# An antibody Fv against an archaeal histone-fold protein

The binder covered a mostly helical surface of an archaeal CBF/NF-Y/archaeal histone domain-containing protein. Phenylalanines and aliphatic side chains formed the middle of that surface, with aspartates alongside and lysines at the edges.

Target: MPEIILSSQAERILREKGAKRVSKKGAKMFALAIQDFGSGIADFVVFIAKQAKKKTILKKDVESVVAQIEKKKQRFGLN

Starting Fv: VH: QVQLVQSGAEVRKPGASVKVSCKASGDGFSYHNLSWVRQAPGQGLEWMGGILPAVGLKNYAQAFQGRVTITANESTSTAYMELSSLRSEDTAIYYCARKGFLKNFLVYWGAGTLVTVSS VL: DIQMTQSPSTLSASIGDRVTITCRASEGINNNLAWYQQKPGKAPKLLIYKASTLESGAPSRFSGSGSGTDFTLTISSLQPDDFATYYCQQTLEFPYTFGGGTKLEIK

Predicted starting complex, target first:
């Protein structure tokens, strides 16, 4: 499985949240989890751009998806 | 082990609506795309649409746009597909199916729900 | 929408035969292709994913090949349990379309 999200960057996120030591296998597993969920969201971003017949993903395409996510969080009272 | 348990068979008249449920056991319901796929008698598989429950993102195939609504309840780990303005051509088995971890393919399948549309 | 064309629609073969089923995408899909096996009265079952990777528990006589637009499912030596309908599906982009299916029958 190609590593799209680097385990070193996944480790940085864990350390920013208070982890003092992160195993290589732990960082890799977290990177894969981020990659898997992110790929699911990316399907919708790519679809929006393709519906507009664009070959380039623009900031506004990603913002459109983020806005839908934020709208869901507001409905469940998440801040 | 993910298991998908679907609601029972339904009979409807033309013009009515039907709502089929799909309850997931195991972890990961909210974080993986779940699809609805139908199969008319003697026919092939037809992808209808999907949902990513944690973020509420949905997509519908063109043939069903305007007639299908896919929803999810994260607290019960249950997805729903509602098809309105039913026609006899909508008689089919309706499957829910979910992607696997790191596999954007339908790994887990429900047993299917027969929906019969007849006068 | 990306159309998936399977051939043949029906295939008759004998136990022990080498069987080949093809799937063609209307545009390039890289390796975003799955093969499913379906027996009468049952839900489909994932057999091969990413065009060539065998799903856990699938018999090793099944193999997948191809990339881009042209894909092949091969059964190296047909067994009784293999008589079923086979579907390809692309998952590069929504809608995640299926091929029309190939019914594999006993000769």
């Amino acid at each position: 499985m190609p590593e799209i999200i680097l385990s070193s960057q996944a480790e940085r996120i864990l350390r920013e949240k208070g982890a003092k030591r992160v195993s290589k296998k732990g960082a890799k597993m977290f990177a894969l989890a981020i990659q898997d969920f992110g790929s699911g969201i990316a399907d919708f971003v790519v679809f929006i751009a393709k519906q507009a017949k664009k070959k380039t993903i623009l900031k506004k395409d990603v913002e459109s998806v983020v806005a839908q996510i934020e709208k869901k969080k507001q409905r469940f009272g998440l801040n | 082990q993910v298991q998908l348990v679907q609601s029972g068979a339904e009979v409807r008249k033309p013009g009515a609506s039907v709502k089929v449920s799909c309850k997931a056991s195991g972890d990961g319901f909210s974080y993986h795309n779940l699809s609805w796929v139908r199969q008319a008698p003697g026919q092939g598989l037809e992808w209808m649409g999907g949902i990513l429950p944690a973020v509420g993102l949905k997509n519908y195939a063109q043939a069903f746009q305007g007639r299908v609504t896919i929803t999810a309840n994260e607290s019960t780990s249950t997805a729903y597909m509602e098809l309105s303005s039913l026609r006899s051509e909508d008689t089919a088995i309706y499957y829910c199916a979910r992607k696997g971890f790191l596999k954007n393919f339908l790994v887990y399948w429900g047993a299917g729900t027969l929906v019969t549309v007849s006068s | 929408d990306i159309q998936m064309t399977q051939s043949p629609s029906t295939l008759s073969a004998s136990i022990g035969d080498r069987v080949t089923i093809t799937c063609r995408a209307s545009e390039g899909i890289n390796n975003n292709l799955a093969w499913y096996q379906q027996k009468p009265g049952k839900a489909p079952k994932l057999l091969i994913y990413k065009a060539s990777t065998l799903e856990s528990g699938a018999p090793s006589r099944f193999s997948g090949s191809g990339s881009g637009t042209d894909f092949t499912l091969t059964i190296s030596s047909l067994q009784p349990d293999d008589f079923a309908t086979y579907y390809c599906q692309q998952t590069l982009e929504f809608p995640y379309t299926f091929g029309g299916g190939t019914k594999l029958e006993i000769k």

All structures and outcomes were computed, and experiments might show different effects on binding. H: and L: mark the heavy and light chains, and target residues have no prefix. Numbering is sequential along each chain, not by an antibody scheme. Each step modified the incumbent, the best design so far, and was compared with it.

## The heavy-chain loops and the patch around F37

Step 1 combined H:G56Y and H:L102R. The glycine had grazed K72, while the leucine, in CDR-H3, had packed against M1, L32 and D36 and hydrogen-bonded to D36 through its backbone. The result was a predicted loss. The tyrosine rested on K72, and the arginine kept L32 and the backbone bond but not the other packing. Leucine may have suited this partly nonpolar site better.

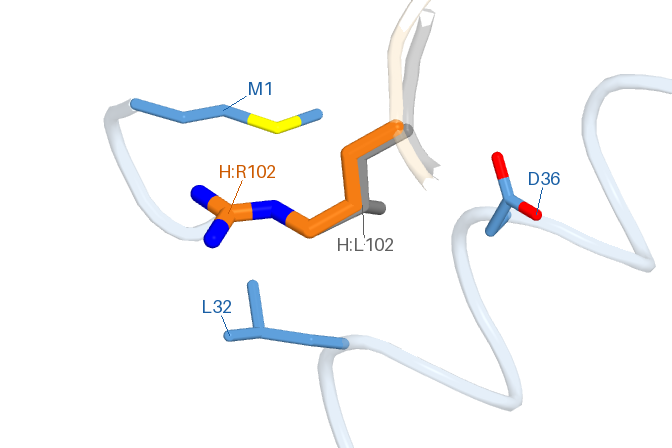
H:L102R beside M1, L32 and D36, with the old side chain gray, the new one orange and target residues blue. Only one of the repeated predictions is pictured each time, with dashes for its possible hydrogen bonds; the text follows the consensus of the predictions, so the two can differ.

Step 2 paired H:V55L, at a CDR-H2 valine touching F37 and I69, with L:N30R, at an asparagine with no steady contact. The calculation disfavored the pair. The arginine stayed clear of the target and the leucine added I41, but H:H32 lost its bond to D36, H:L52 left G40 and H:A54 left F37. The added bulk may have displaced these neighbors.

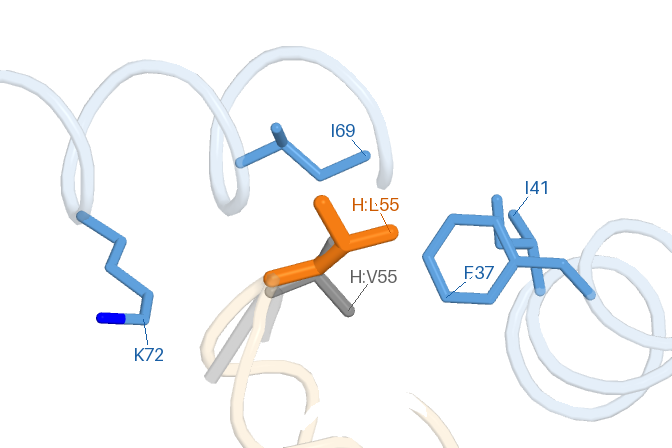
H:V55L with F37, I41, I69 and K72.

In step 3, H:Y31E replaced a ring lying on F37, and H:L57V shortened a leucine spanning I41, F44, V65 and Q68. This was a much poorer predicted binder. The valine fell short of I41, and the glutamate still touched F37. Both the shorter reach and a charge against an aromatic ring could have contributed.

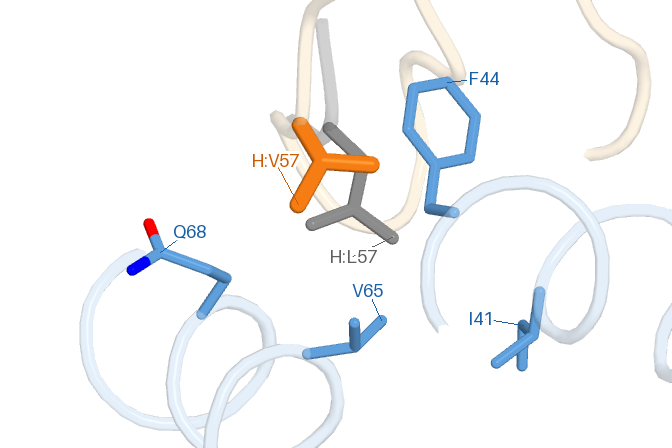
H:L57V with I41, F44, V65 and Q68.

Step 4 introduced H:V55T at the valine on F37 and I69, and H:K58T at a lysine that only brushed F44. A predicted gain made this the incumbent. H:T55 kept both contacts and added I41, while H:T58 remained peripheral. Threonine resembles valine in shape and may have fitted without crowding, but neither substitution was tested alone.

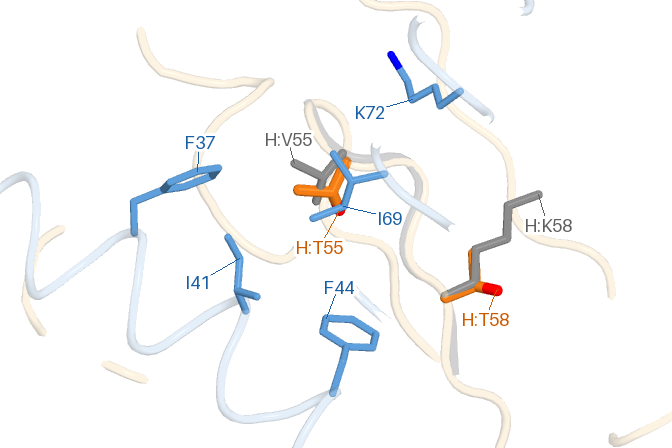
H:V55T and H:K58T with F37, I41, F44, I69 and K72.

Step 5 made H:L52A and the reversion H:T55V. The leucine had covered F37, G40, I41 and F44, and the threonine F37, I41 and I69. The pair was predicted to destabilize the complex greatly. The alanine retained only F44, the valine missed F37, and H:H32 lost its bond to D36. Truncating the central leucine probably left a cavity.

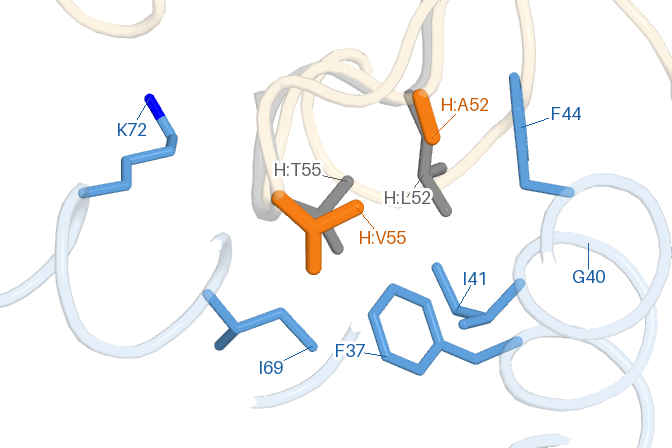
H:L52A and H:T55V with F37, G40, I41, F44, I69 and K72.

Step 6 tried H:H32N, at a histidine hydrogen-bonded to D36, with H:L57M, at a leucine then touching F44, V65, Q68 and I69. A large predicted loss followed. The asparagine scarcely reached D36, the methionine missed I69, and H:T55 came away from F37 and I41. Polar anchoring and nonpolar fit both appeared to suffer.

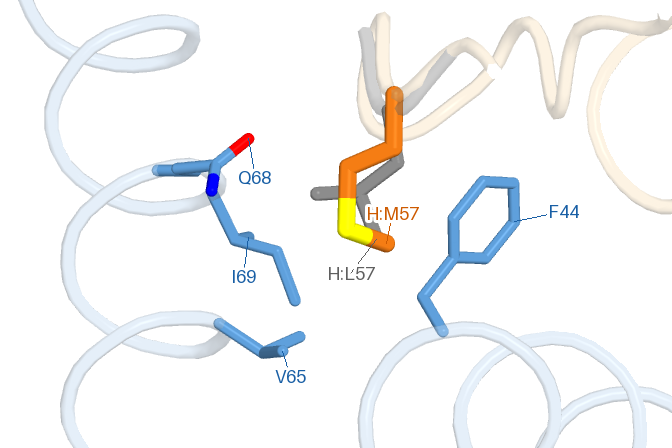
H:L57M with F44, V65, Q68 and I69.

## The F44 and F47 region and the flanking loops

Step 7 joined H:L102G to L:F94M. The leucine had packed on L32 and D36, and the CDR-L3 phenylalanine on D43, F44 and F47, with backbone bonds to D36 and K50, respectively. The variant was a poorer predicted binder. The glycine kept only its backbone bond, and the methionine lost F47 and K50. Reduced packing at either site could explain this.

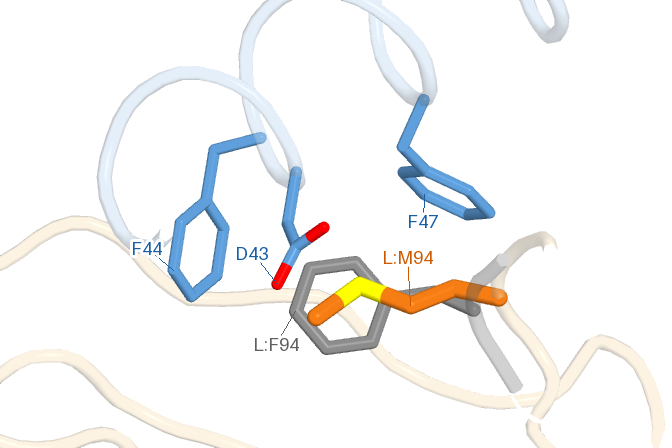
L:F94M with D43, F44 and F47.

Step 8 repeated L:F94M at that phenylalanine, now with H:T55F at the threonine on F37, I41 and I69. The calculation strongly disfavored it. The methionine again missed F47, though the K50 bond survived. H:F55 lost F37, H:L52 lost F37 and I41, and H:H32 released D36. A ring at position 55 probably crowded its neighbors, and new contacts with K50 and K72 elsewhere did not compensate.

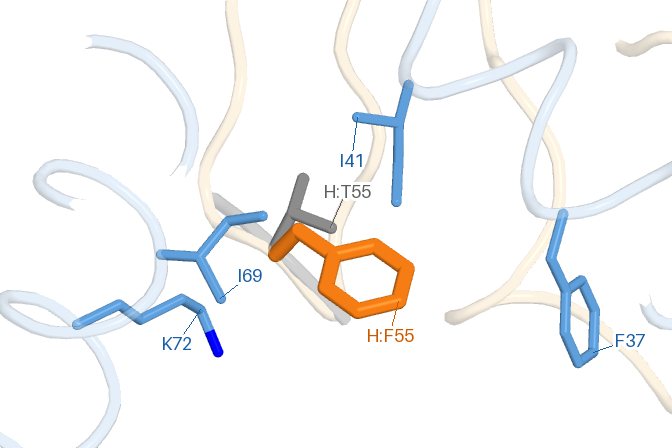
H:T55F with F37, I41, I69 and K72.

Step 9 made a single substitution, H:N59G, removing a side chain that lay against F47. It was predicted to stabilize the complex and was carried forward. The glycine barely met F44 and F47, but H:N33 gained a hydrogen bond to D43 and packing on F44, and L:D1 formed a salt bridge with K50. Some packing on F37, L32 and K50 disappeared. Removing the asparagine may have let nearby residues settle more favorably.

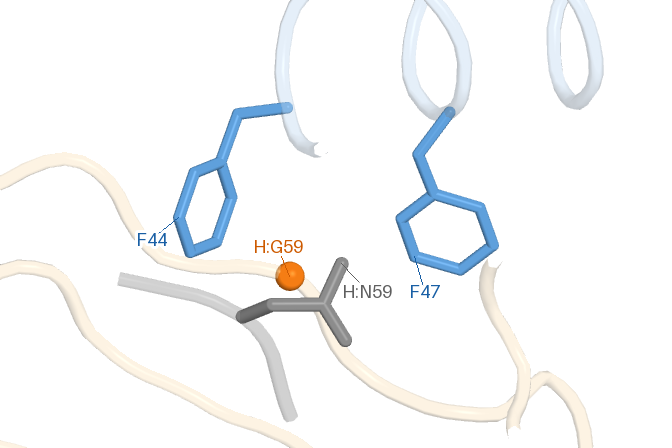
H:N59G with F44 and F47.

In step 10, H:A54F enlarged an alanine that touched F37. On its own, it produced a predicted loss. The ring kept F37 and reached K73, and its backbone bonded to K72, but H:L52 lost F37. New contacts at the rim apparently did not repay the disturbance at the center.

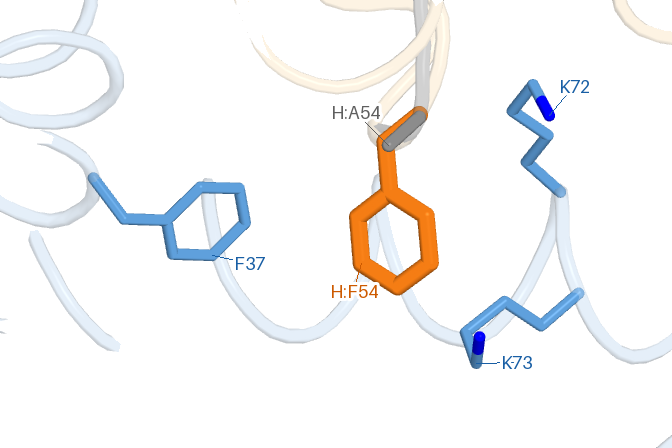
H:A54F with F37, K72 and K73.

Step 11 combined L:E93G, at a glutamate salt-bridged to K50, with L:F94Y, at the ring on D43, F44 and F47. This better predicted binder became the incumbent. The tyrosine preserved that packing and the backbone bond to K50, while the glycine just grazed D43. Both L:E93 and L:D1 gave up their salt bridges to K50, so those were evidently dispensable in this design. The contacts did not explain the gain.

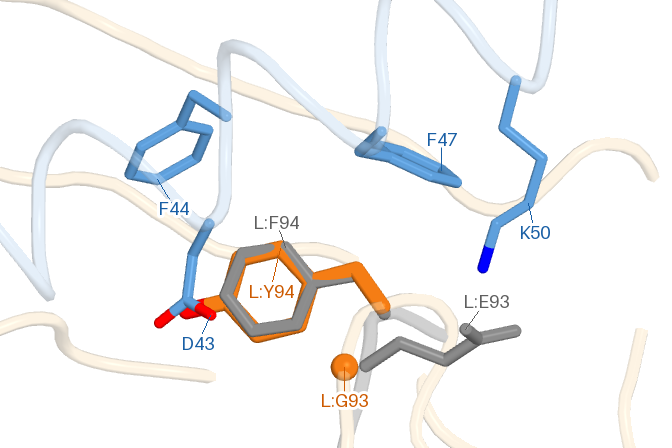
L:E93G and L:F94Y with D43, F44, F47 and K50.

Step 12 paired H:P53Q, at a proline barely in reach of K72, with H:K99H, at a lysine salt-bridged to D36. The predicted loss was large. The glutamine backbone bonded to K72, but the histidine made no steady contact, and H:N33 lost its hold on G40 and F44. Being shorter and mostly neutral, histidine was probably a poor partner for D36, and removing the proline may also have altered CDR-H2.

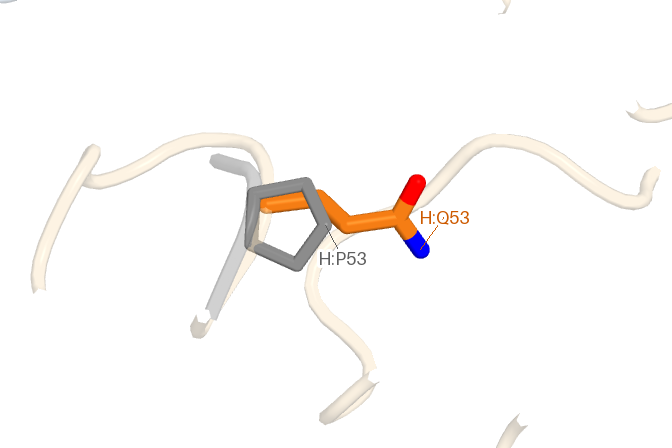
H:P53Q, with no target residue near enough to be drawn.

Step 13 tested L:P95Q alone, at a proline packed against F47. It was predicted to destabilize the complex markedly. The glutamine still touched F47, but L:Y94 lost its bond to K50, H:N33 its packing on G40, and H:L57 its contact with I41. These scattered effects suggested that the proline had held CDR-L3 in a shape that helped seat both chains.

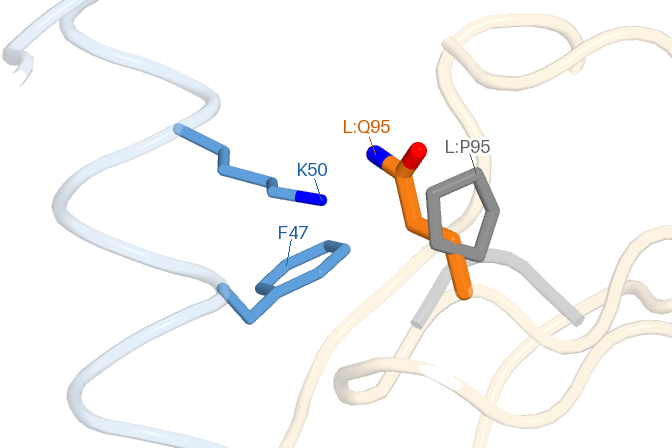
L:P95Q with F47 and K50.

## The center around G40 and I41

Step 14 brought together H:N33H and H:T55Y. The asparagine had packed on G40 and F44 and hydrogen-bonded to D43 and the G40 backbone, while the threonine had touched I41 and I69. The calculation heavily disfavored the combination. The histidine kept the G40 bond but only packed against D43, which gained a salt bridge from H:K99. The tyrosine retained I41 and I69, yet H:Y31 lost F37 and H:L52 lost F37 and I41. As in step 8, a ring at position 55 may have pushed its neighbors away.

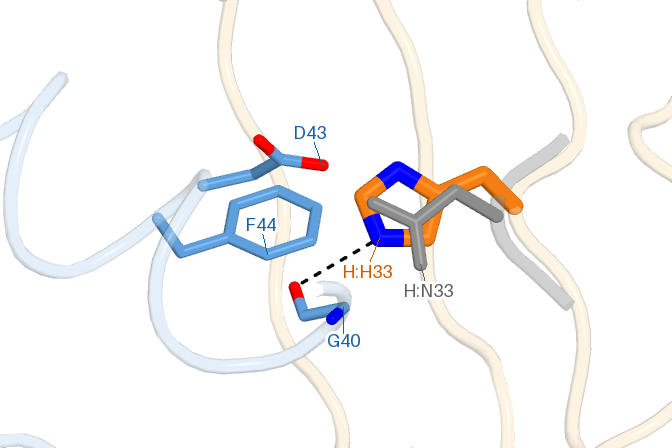
H:N33H with G40, D43 and F44.

Step 15 made H:L52F at the leucine covering F37, G40, I41 and F44. Predicted binding was essentially unchanged, and the incumbent stayed. The ring made the same contacts, probably because G40, having no side chain, left room for either residue.

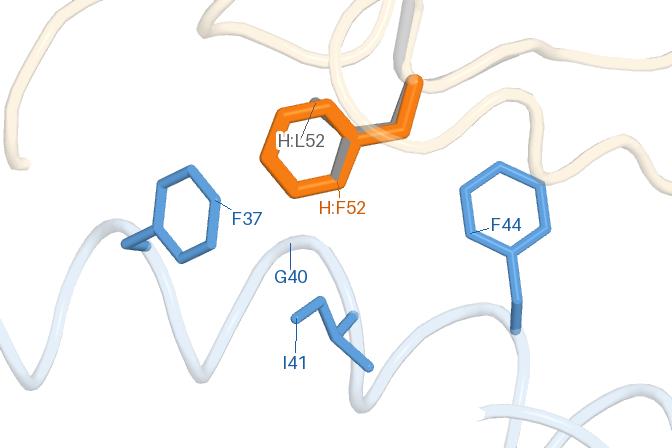
H:L52F with F37, G40, I41 and F44.

Step 16 repeated H:L52F at that leucine and added H:L102P, where the old residue had packed on L32 and D36 and bonded to D36 through its backbone. This was a poorer predicted binder. The phenylalanine again kept its contacts, but the proline only skimmed L32, and H:Y31 left F37. Since H:L52F alone had been neutral, the proline was the likely cause: it has no backbone NH to donate to D36.

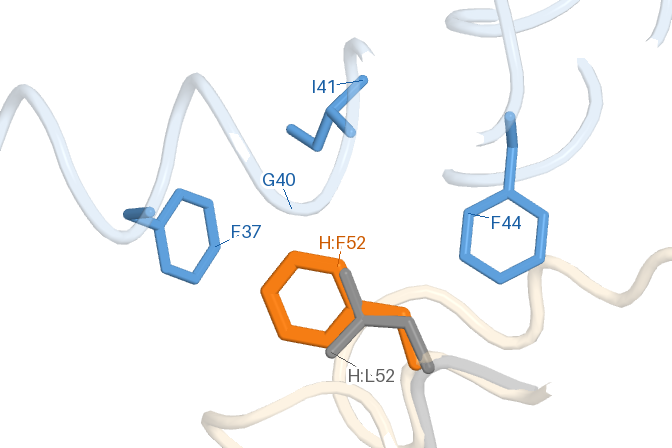
H:L52F, as modelled in the double substitution, with F37, G40, I41 and F44.

## The resulting complex

The best design came from step 11 and carried H:V55T, H:K58T, H:N59G, L:E93G and L:F94Y. It was a far better predicted binder than the starting Fv, and its interface was modelled with confidence.

Final Fv: VH: QVQLVQSGAEVRKPGASVKVSCKASGDGFSYHNLSWVRQAPGQGLEWMGGILPATGLTGYAQAFQGRVTITANESTSTAYMELSSLRSEDTAIYYCARKGFLKNFLVYWGAGTLVTVSS VL: DIQMTQSPSTLSASIGDRVTITCRASEGINNNLAWYQQKPGKAPKLLIYKASTLESGAPSRFSGSGSGTDFTLTISSLQPDDFATYYCQQTLGYPYTFGGGTKLEIK

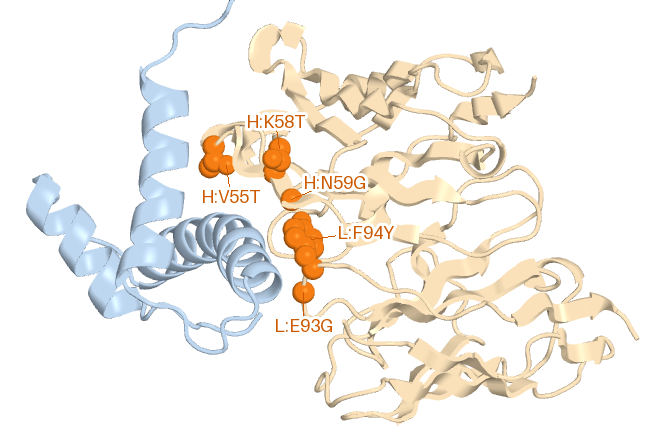
The whole final complex, with the target pale blue, the binder pale orange and side chains that differ from the start as orange spheres.

## What this surface wanted

The predictions favored close nonpolar cover of F37, I41, F44 and I69, supplied by H:Y31, leucine or phenylalanine at H:52, a compact threonine at H:55 and leucine at H:57. Around F47, they favored an aromatic ring at L:94, proline at L:95 and glycine over asparagine at H:59. The aspartates were served by polar partners: H:K99 and the backbone of H:L102 for D36, and H:N33 for D43. H:F101 and H:L102 also covered the nonpolar stretch of M29, L32 and A33. At the edges, the H:E74 salt bridge to K72 remained untested, while salt bridges to K50 appeared optional.

The calculation disfavored designs that added bulk at H:54 or H:55, shortened H:L52 or H:L57, or replaced H:K99, H:L102 or L:P95. Of these, only H:A54F and L:P95Q were tested alone, so the other cautions are less certain. Extra contacts with the rim lysines did not rescue predicted binding when central packing was lost.